Nanobody substitutions against a Planotetraspora silvatica histidine kinase

The site on this histidine kinase mixes charged side chains with nonpolar ones across loops and a helical face. A binder must cover the nonpolar parts without stripping water from polar groups it cannot pair. Structures and binding effects here all come from a model, with nothing measured.

Target: MRARDLVSDFPTVTLDTPALEAARLLADRDLPGLIVVDDRNRPLTILPGTQVLRLAVPRYCQDDPALARVVDEAHADAFMRALGSKTVRECMPEQPRELAIAGSHATVLEMAALMARIHSPLVAVVDSGRLVGAVTLRALLDHVLAA

Starting nanobody: QVQLVESGGGLVQAGDSLRLSCAASGRTFGIPYMAWFRQAPGKEREFVAAISGIFATTYYADSVRGRFTISKDNAKNTVNLRMNSLKSEDTAIYYCAALLRLSPSAAYNPDDYNYWGQGTQVTVSS

Modelled complex:
Amino acid sequence: MRARDLVSDFPTVTLDTPALEAARLLADRDLPGLIVVDDRNRPLTILPGTQVLRLAVPRYCQDDPALARVVDEAHADAFMRALGSKTVRECMPEQPRELAIAGSHATVLEMAALMARIHSPLVAVVDSGRLVGAVTLRALLDHVLAA
Amino acid sequence: QVQLVESGGGLVQAGDSLRLSCAASGRTFGIPYMAWFRQAPGKEREFVAAISGIFATTYYADSVRGRFTISKDNAKNTVNLRMNSLKSEDTAIYYCAALLRLSPSAAYNPDDYNYWGQGTQVTVSS
Repeated sequence: MRARDLVSDFPTVTLDTPALEAARLLADRDLPGLIVVDDRNRPLTILPGTQVLRLAVPRYCQDDPALARVVDEAHADAFMRALGSKTVRECMPEQPRELAIAGSHATVLEMAALMARIHSPLVAVVDSGRLVGAVTLRALLDHVLAA
Repeated sequence: QVQLVESGGGLVQAGDSLRLSCAASGRTFGIPYMAWFRQAPGKEREFVAAISGIFATTYYADSVRGRFTISKDNAKNTVNLRMNSLKSEDTAIYYCAALLRLSPSAAYNPDDYNYWGQGTQVTVSS
């Protein structure tokens, strides 16, 4: 069983995608993360859902989580409006994370080891540098547990 | 791989209505845009309408605005194009297409679409 046997088509975003649309895609499709691609469909990074939350949570609450307990709903409404004015580019961490990429011939063990090593919720499957789709932890576990 | 199957094409008279359907199947975590394009003989494939599966936002070419309505049935994973007040210039092969990239500008460009249906012929006689 190899990546090409487990891969599913996976929606992507670009750096210019509005952050609210990316967040809605994540939530409405219950995705483990987002795959960011360029205009040639080459994967740039994988964003875990928690990275998308960085725009939704005020900076001071990220620096001191105890403040989240005292911030009222008026502040929550204001920051939801601010999210609507930002793009995926503005969600990106300063330091890029290692990108979990595999070729279509990658084995189940290779993909599992990669996901575990870099703490990625999914593996982007590529062919000739372009995205074919993704293999999620769920898909790997479903295969292993069915055996 | 997503597969797209169109239905509902045919021969009608000018002024009639017609409903096209496109069913999407296959392993996917979702399709950000579904669209209709059309191609008349000797012409390039042109944008007709698109719908965002996430926000249900609709987009129309100027030539069909007010006459055509695109809609999505989430339960059946289908996209429909209701075409009213048909004209002879609407005669074309109509293609369903799916775009996996959620990008503000890509929905209008046929070169950005990942999957295409086989097409269904619509012929409007005058």

Numbering is sequential along each chain, without an antibody scheme. Residues are the nanobody's unless marked as the target's. Each step modifies the parent, the best design so far, and is compared with it.

1. Q: F55 (CDR2) rests against target E21 and R24, and P104 (CDR3) against target P18. What does F55W+P104H do?

A: Predicted affinity falls sharply, and the parent stays. No reliable pose emerges; the larger rings may not fit.

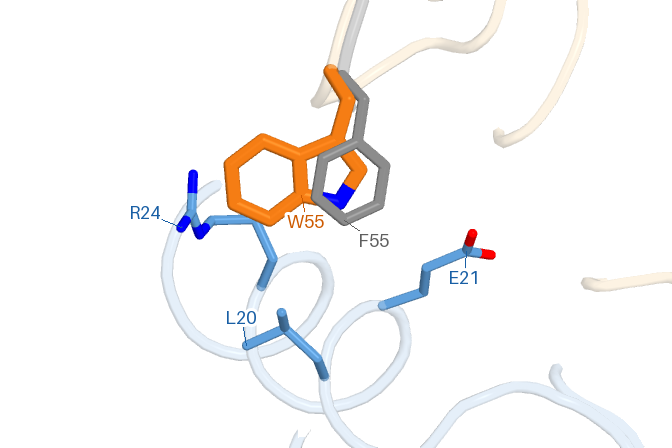
F55W, overlaid on the parent's pose near target E21 and R24, with the old side chain gray, the new orange and the target blue. Here and below, any dashes link polar atoms that lie close in one sampled model; the text follows the consensus of the predictions, so the two can differ.

2. Q: F29 (CDR1) contacts target S8, F10, L31 and T136, and its backbone bonds to target D9. L100 (CDR3) lies against target D9, with backbone hydrogen bonds to target T12. What about F29H+L100T?

A: The variant is predicted to bind far more weakly and is dropped. Its placement is uncertain, and either substitution could be responsible.

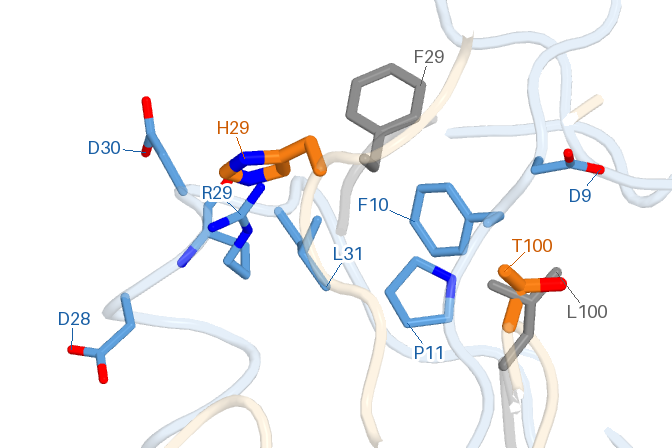
F29H+L100T, overlaid on the parent's pose near target D9, F10 and L31.

3. Q: R27 (CDR1) hydrogen-bonds to the target backbone at D5 and V7, I54 (CDR2) touches target R24, L25 and R29, and Y115 (CDR3) bonds to target D9. How does R27G+F29I+I54N+Y115K fare?

A: Predicted affinity drops steeply, leaving the parent unchanged. With no dependable pose and several contacts altered together, the cause is unresolved.

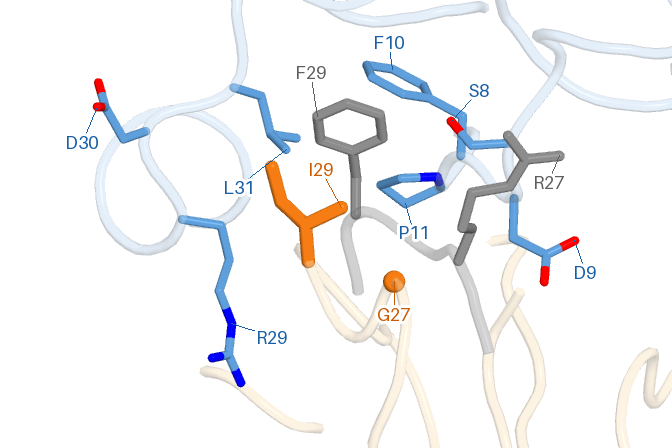
R27G and F29I near target S8, D9 and F10.

4. Q: L102 (CDR3) nestles among target V13, T17, E21 and L25, its backbone bonded to target T12 and T17. P104 meets target P18. What follows from L102F+P104L?

A: Much weaker binding is predicted, so the parent stands. No clear pose forms; phenylalanine may be too broad for leucine's niche.

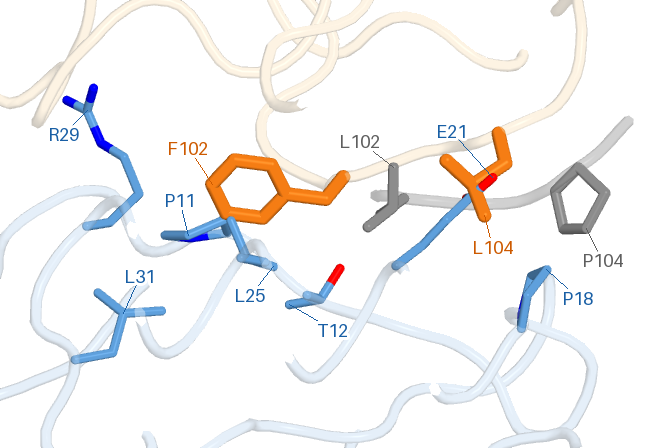
L102F+P104L, overlaid on the parent's pose near target P18, E21 and L25.

5. Q: P32 (CDR1) sits against target P11, and I54 against target R24, L25 and R29. What does P32Q+I54L change?

A: Predicted affinity falls a long way, and the pair is discarded. Without a trustworthy pose, even the conservative leucine swap cannot be cleared.

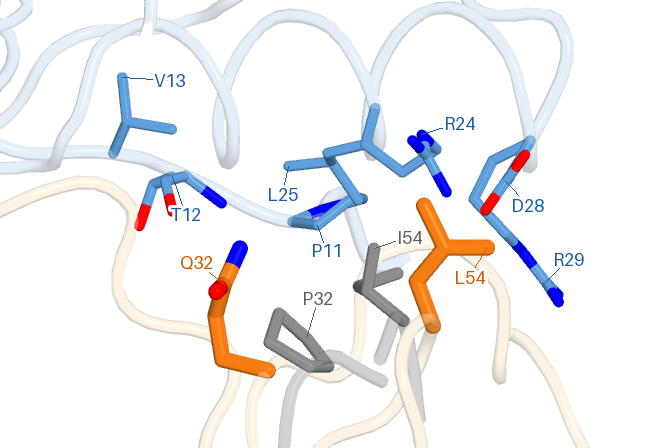
P32Q+I54L, overlaid on the parent's pose near target P11, R24 and L25.

6. Q: G30 (CDR1) grazes target P11 and R29, while G53 (CDR2) makes no lasting contact. What happens with G30S+G53F?

A: It is predicted to bind more weakly and is set aside. S30 meets target P11 and hydrogen-bonds to target R29, which F53 brushes. V2 loses target D9 and R27 loses target D5, though whether that matters is unclear.

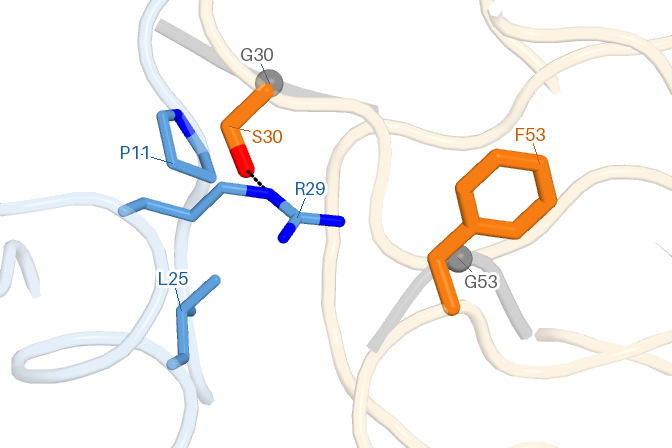
G30S+G53F near target P11, L25 and R29.

7. Q: G53 has no steady partner, and F55 covers target E21 and R24. What about G53L+F55V?

A: Predicted affinity rises, making this the parent. L53 skims target R29, and V55 keeps only target E21. The V2 and R27 losses of step 6 recur, so they alone cannot explain that decline. A compact residue may suit position 55, although the contacts show no obvious gain.

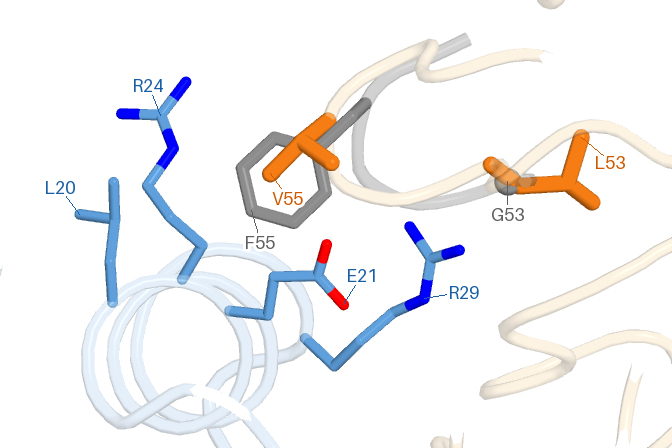
G53L+F55V near target E21, R24 and R29.

8. Q: F29 now leans on target R29 and L31, while L100 still meets target D9 and T12. What does F29D+L100I do?

A: Predicted affinity plunges; the parent remains. No pose is reliable. Isoleucine branches close to the backbone and might disturb the pairing with target T12.

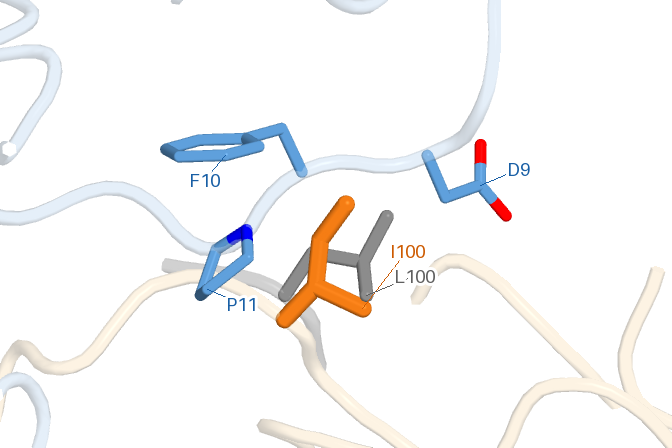
L100I near target D9, F10 and P11.

9. Q: G30 lightly touches target P11, L25 and R29, and D112 (CDR3) has no steady contact. How does G30A+D112N fare?

A: It is predicted to bind more tightly and becomes the parent. A30 settles against target D9 and F10, and N112 grazes target D39. R27 gains a hydrogen bond to target S8, as does the F29 backbone to target R29. The methyl may fill a small gap, and removing a negative charge may ease repulsion from target D39.

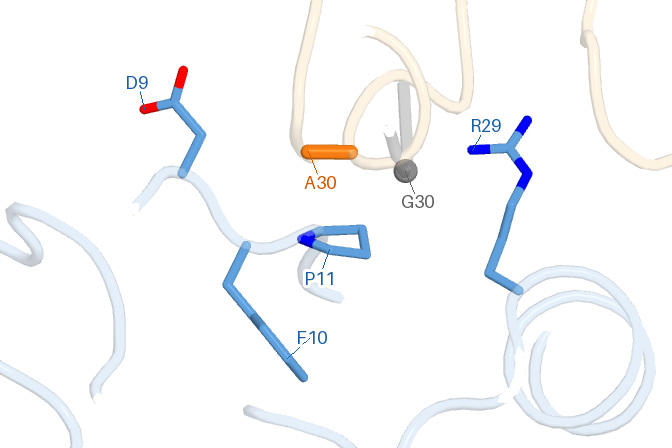
G30A near target D9, F10 and P11.

10. Q: A30 contacts target D9 and F10, V55 target E21, L100 target D9 and T12, and R101 (CDR3) target T14 and V37. What follows from A30F+V55K+L100N+R101Y?

A: Predicted binding is far weaker, and nothing is kept. No convincing pose appears; crowding at position 30 is one possibility among several.

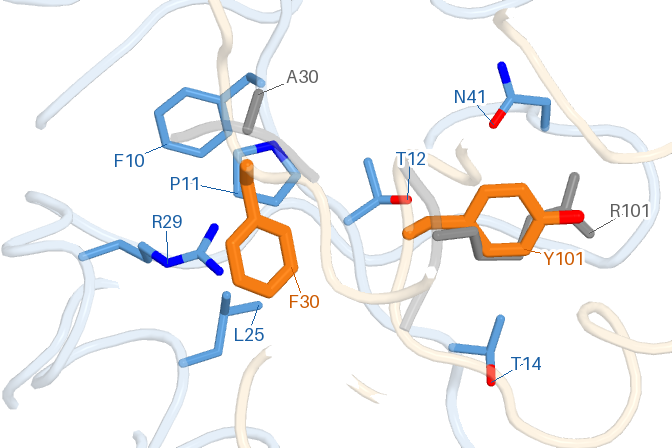
A30F and R101Y, overlaid on the parent's pose near target F10, P11 and T14.

11. Q: Neither S105 nor D111, both in CDR3, steadily touches the target. What does S105A+D111E change?

A: Predicted affinity is about level, and the parent is retained. The replacements also lack steady contacts, which probably explains it.

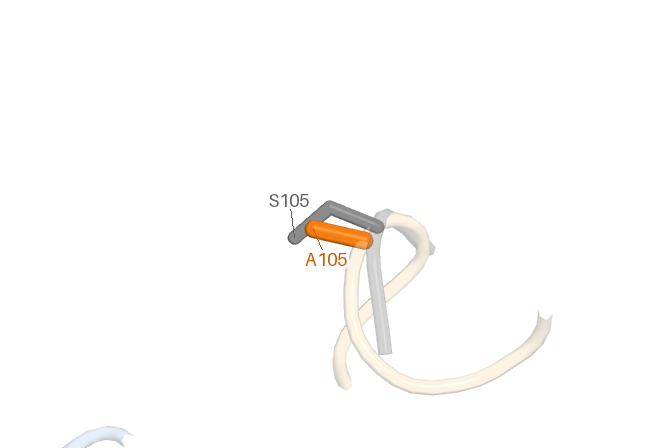
S105A, with no target residue close enough to draw.

12. Q: L100 and L102 both pair with the target's T12 backbone, their side chains meeting target D9 and the patch around target L25, respectively. What about L100A+L102F?

A: The pair is predicted to bind much more weakly and is dropped. The pose is uncertain; alanine may cover too little and phenylalanine demand too much room.

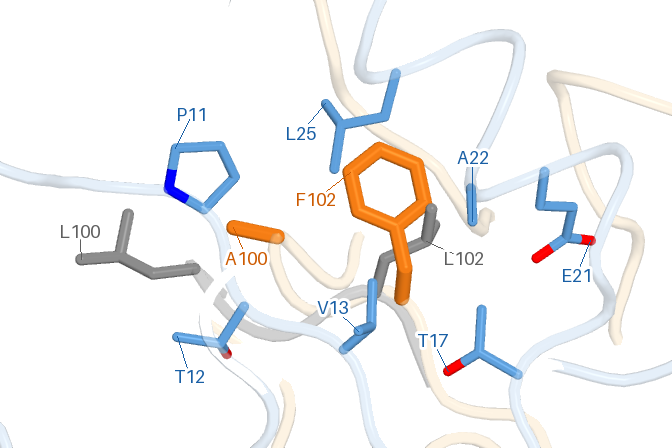
L100A+L102F near target T12, V13 and L25.

13. Q: Those leucines flank R101, A30 meets target D9 and F10, and N109 (CDR3) has no lasting partner. How does A30I+L100V+L102F+N109T fare?

A: Predicted affinity collapses, so the parent stays. L102F again accompanies an unreliable pose, which makes it suspect, though it is never tested alone.

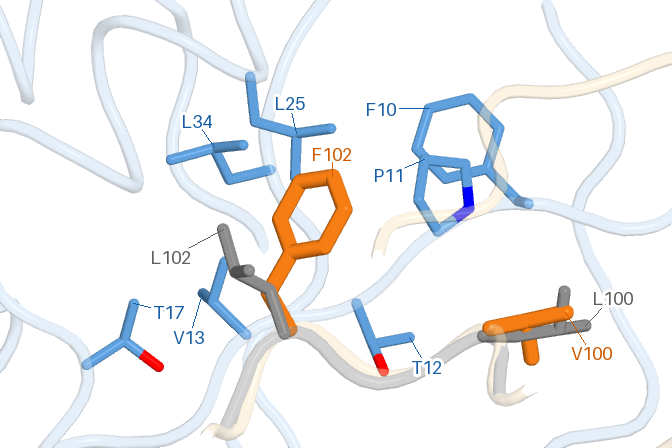
L100V and L102F, overlaid on the parent's pose near target T12, V13 and L25.

14. Q: F29 contacts target R29 and L31, and I54 target R24 and L25. What does F29V+I54F do?

A: A large fall in predicted affinity rules it out. V29 moves to target D9, and F54 to target L25 and D28. A30 leaves target D9 and F10, and I31 loses its backbone bond to target R29, suggesting that CDR1 is displaced.

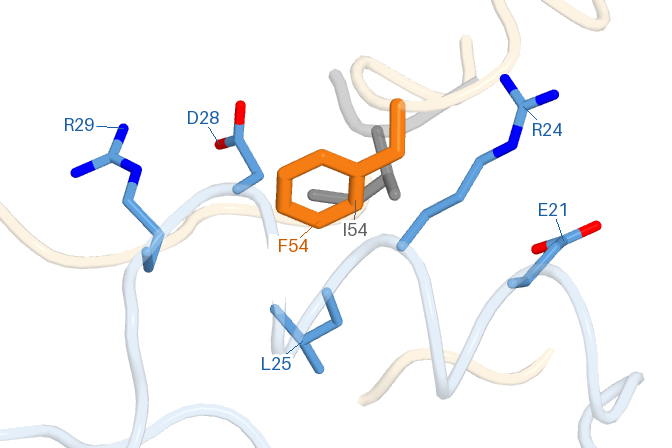
I54F near target R24, L25 and D28.

15. Q: A30 touches target D9 and F10, V55 target E21, and S103 (CDR3) target T14; P104 now has no steady contact. What follows from A30S+V55F+S103D+P104S?

A: It is predicted to bind far more weakly and is discarded. S30 shifts to target P11, F55 regains target R24, and D103 stays on target T14. Losing alanine's fit or adding charge to this acidic surface could contribute.

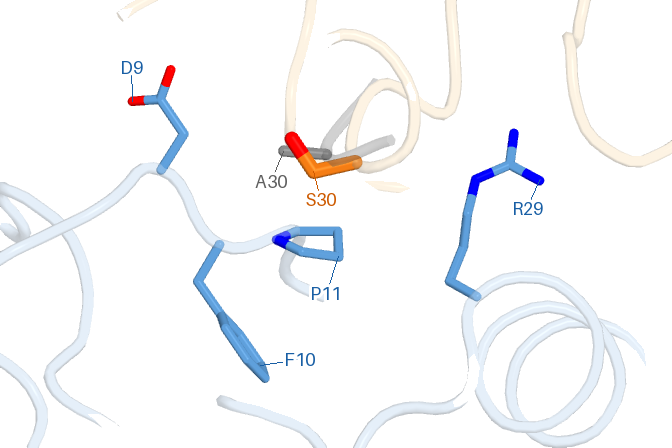
A30S near target D9, F10 and P11.

16. Q: L53 brushes target R29, and I54 rests on target R24 and L25. What about L53F+I54F?

A: Predicted affinity falls steeply; the parent holds. F53 makes no steady contact, while F54 spreads onto target D28 and R29. Hydrogen bonds from R27 to target S8 and I31 to target R29 vanish. As in step 14, the ring at 54 may dislodge CDR1.

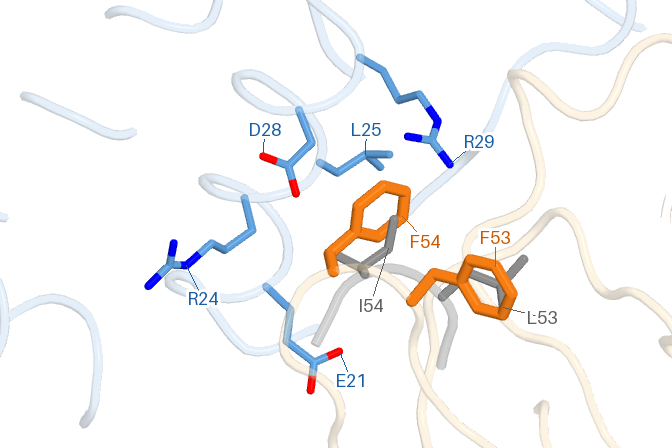
L53F+I54F near target L25, D28 and R29.

17. Q: F29 contacts target R29 and L31, P32 grazes target P11 and R29, S52 (CDR2) has no steady partner, and N112 skims target D39. What does F29S+P32A+S52N+N112A do?

A: Predicted affinity rises, and this becomes the parent. S29 keeps the backbone bond to target R29, N52 hydrogen-bonds to target E21, and A30 adds target P11. A32 and A112 make no steady contact. The new bond may help, but no substitution is isolated; the ring at 29 appears dispensable in this setting.

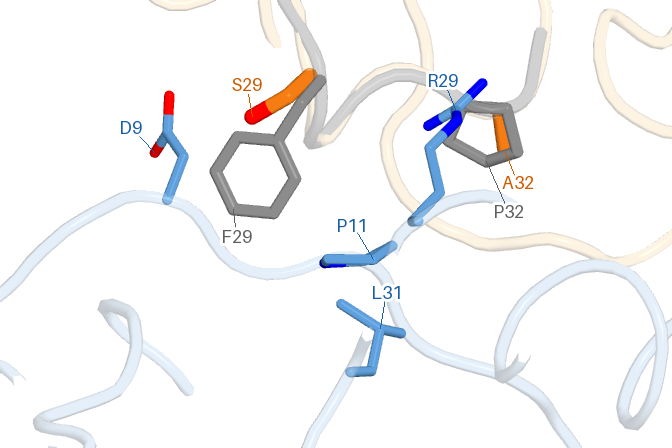
F29S and P32A near target P11, R29 and L31.

18. Q: L100 and Y115 both lie against target D9, with Y115 also hydrogen-bonding to it. How does L100R+Y115M fare?

A: Much weaker binding is predicted, and the parent stays. R100 forms a salt bridge with target D9 and keeps the target T12 pairing, but M115 loses contact. The charge pair may not repay the cost of shedding water and losing tyrosine's bond.

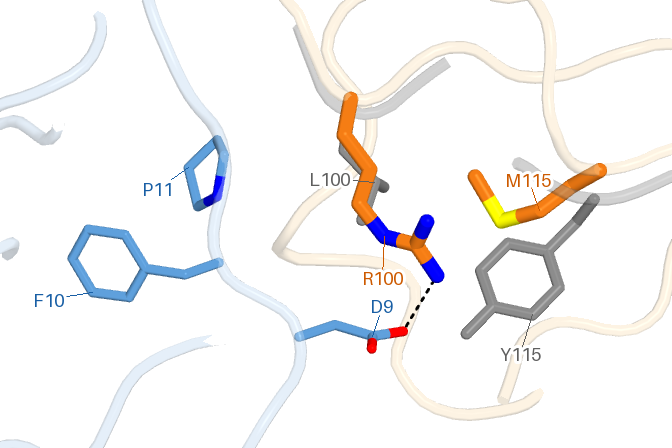
L100R+Y115M near target D9, F10 and P11.

The best design is that of step 17, combining F29S+G30A+P32A+S52N+G53L+F55V+D112A. It has a confidently modelled interface and is predicted to bind far more tightly than the start.

Final nanobody: QVQLVESGGGLVQAGDSLRLSCAASGRTSAIAYMAWFRQAPGKEREFVAAINLIVATTYYADSVRGRFTISKDNAKNTVNLRMNSLKSEDTAIYYCAALLRLSPSAAYNPDAYNYWGQGTQVTVSS

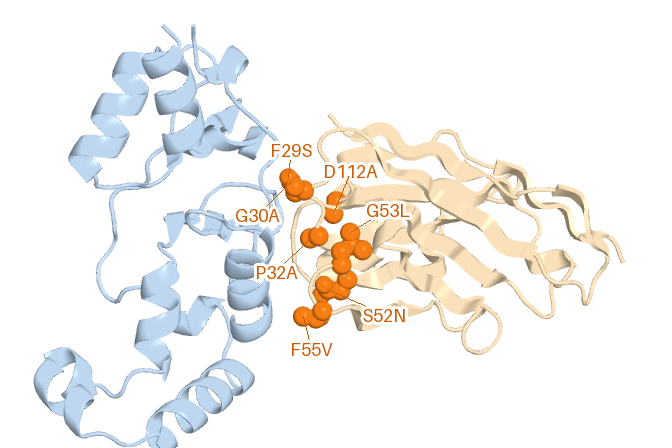
The final complex, with the target pale blue, the nanobody pale orange and side chains that differ from the start as orange spheres.

With the caveat that substitutions always came in groups, the predictions favor leucines at 100 and 102, their backbones paired with target T12 and L102 seated among target V13, T17, E21 and L25. They favor keeping R101 against target T14 and V37, and tyrosine's hydroxyl at 115 for target D9. CDR1 does best with alanine at 30 against target D9 to P11, and backbone bonds from 29 and 31 to target R29. On the target's helix, the preferred set is isoleucine at 54, compact valine at 55 and asparagine at 52 bonding to target E21. The modelled losses argue against replacing L100, placing aromatic rings at 53, 54 or 102, or putting bulky groups at 30 or 55.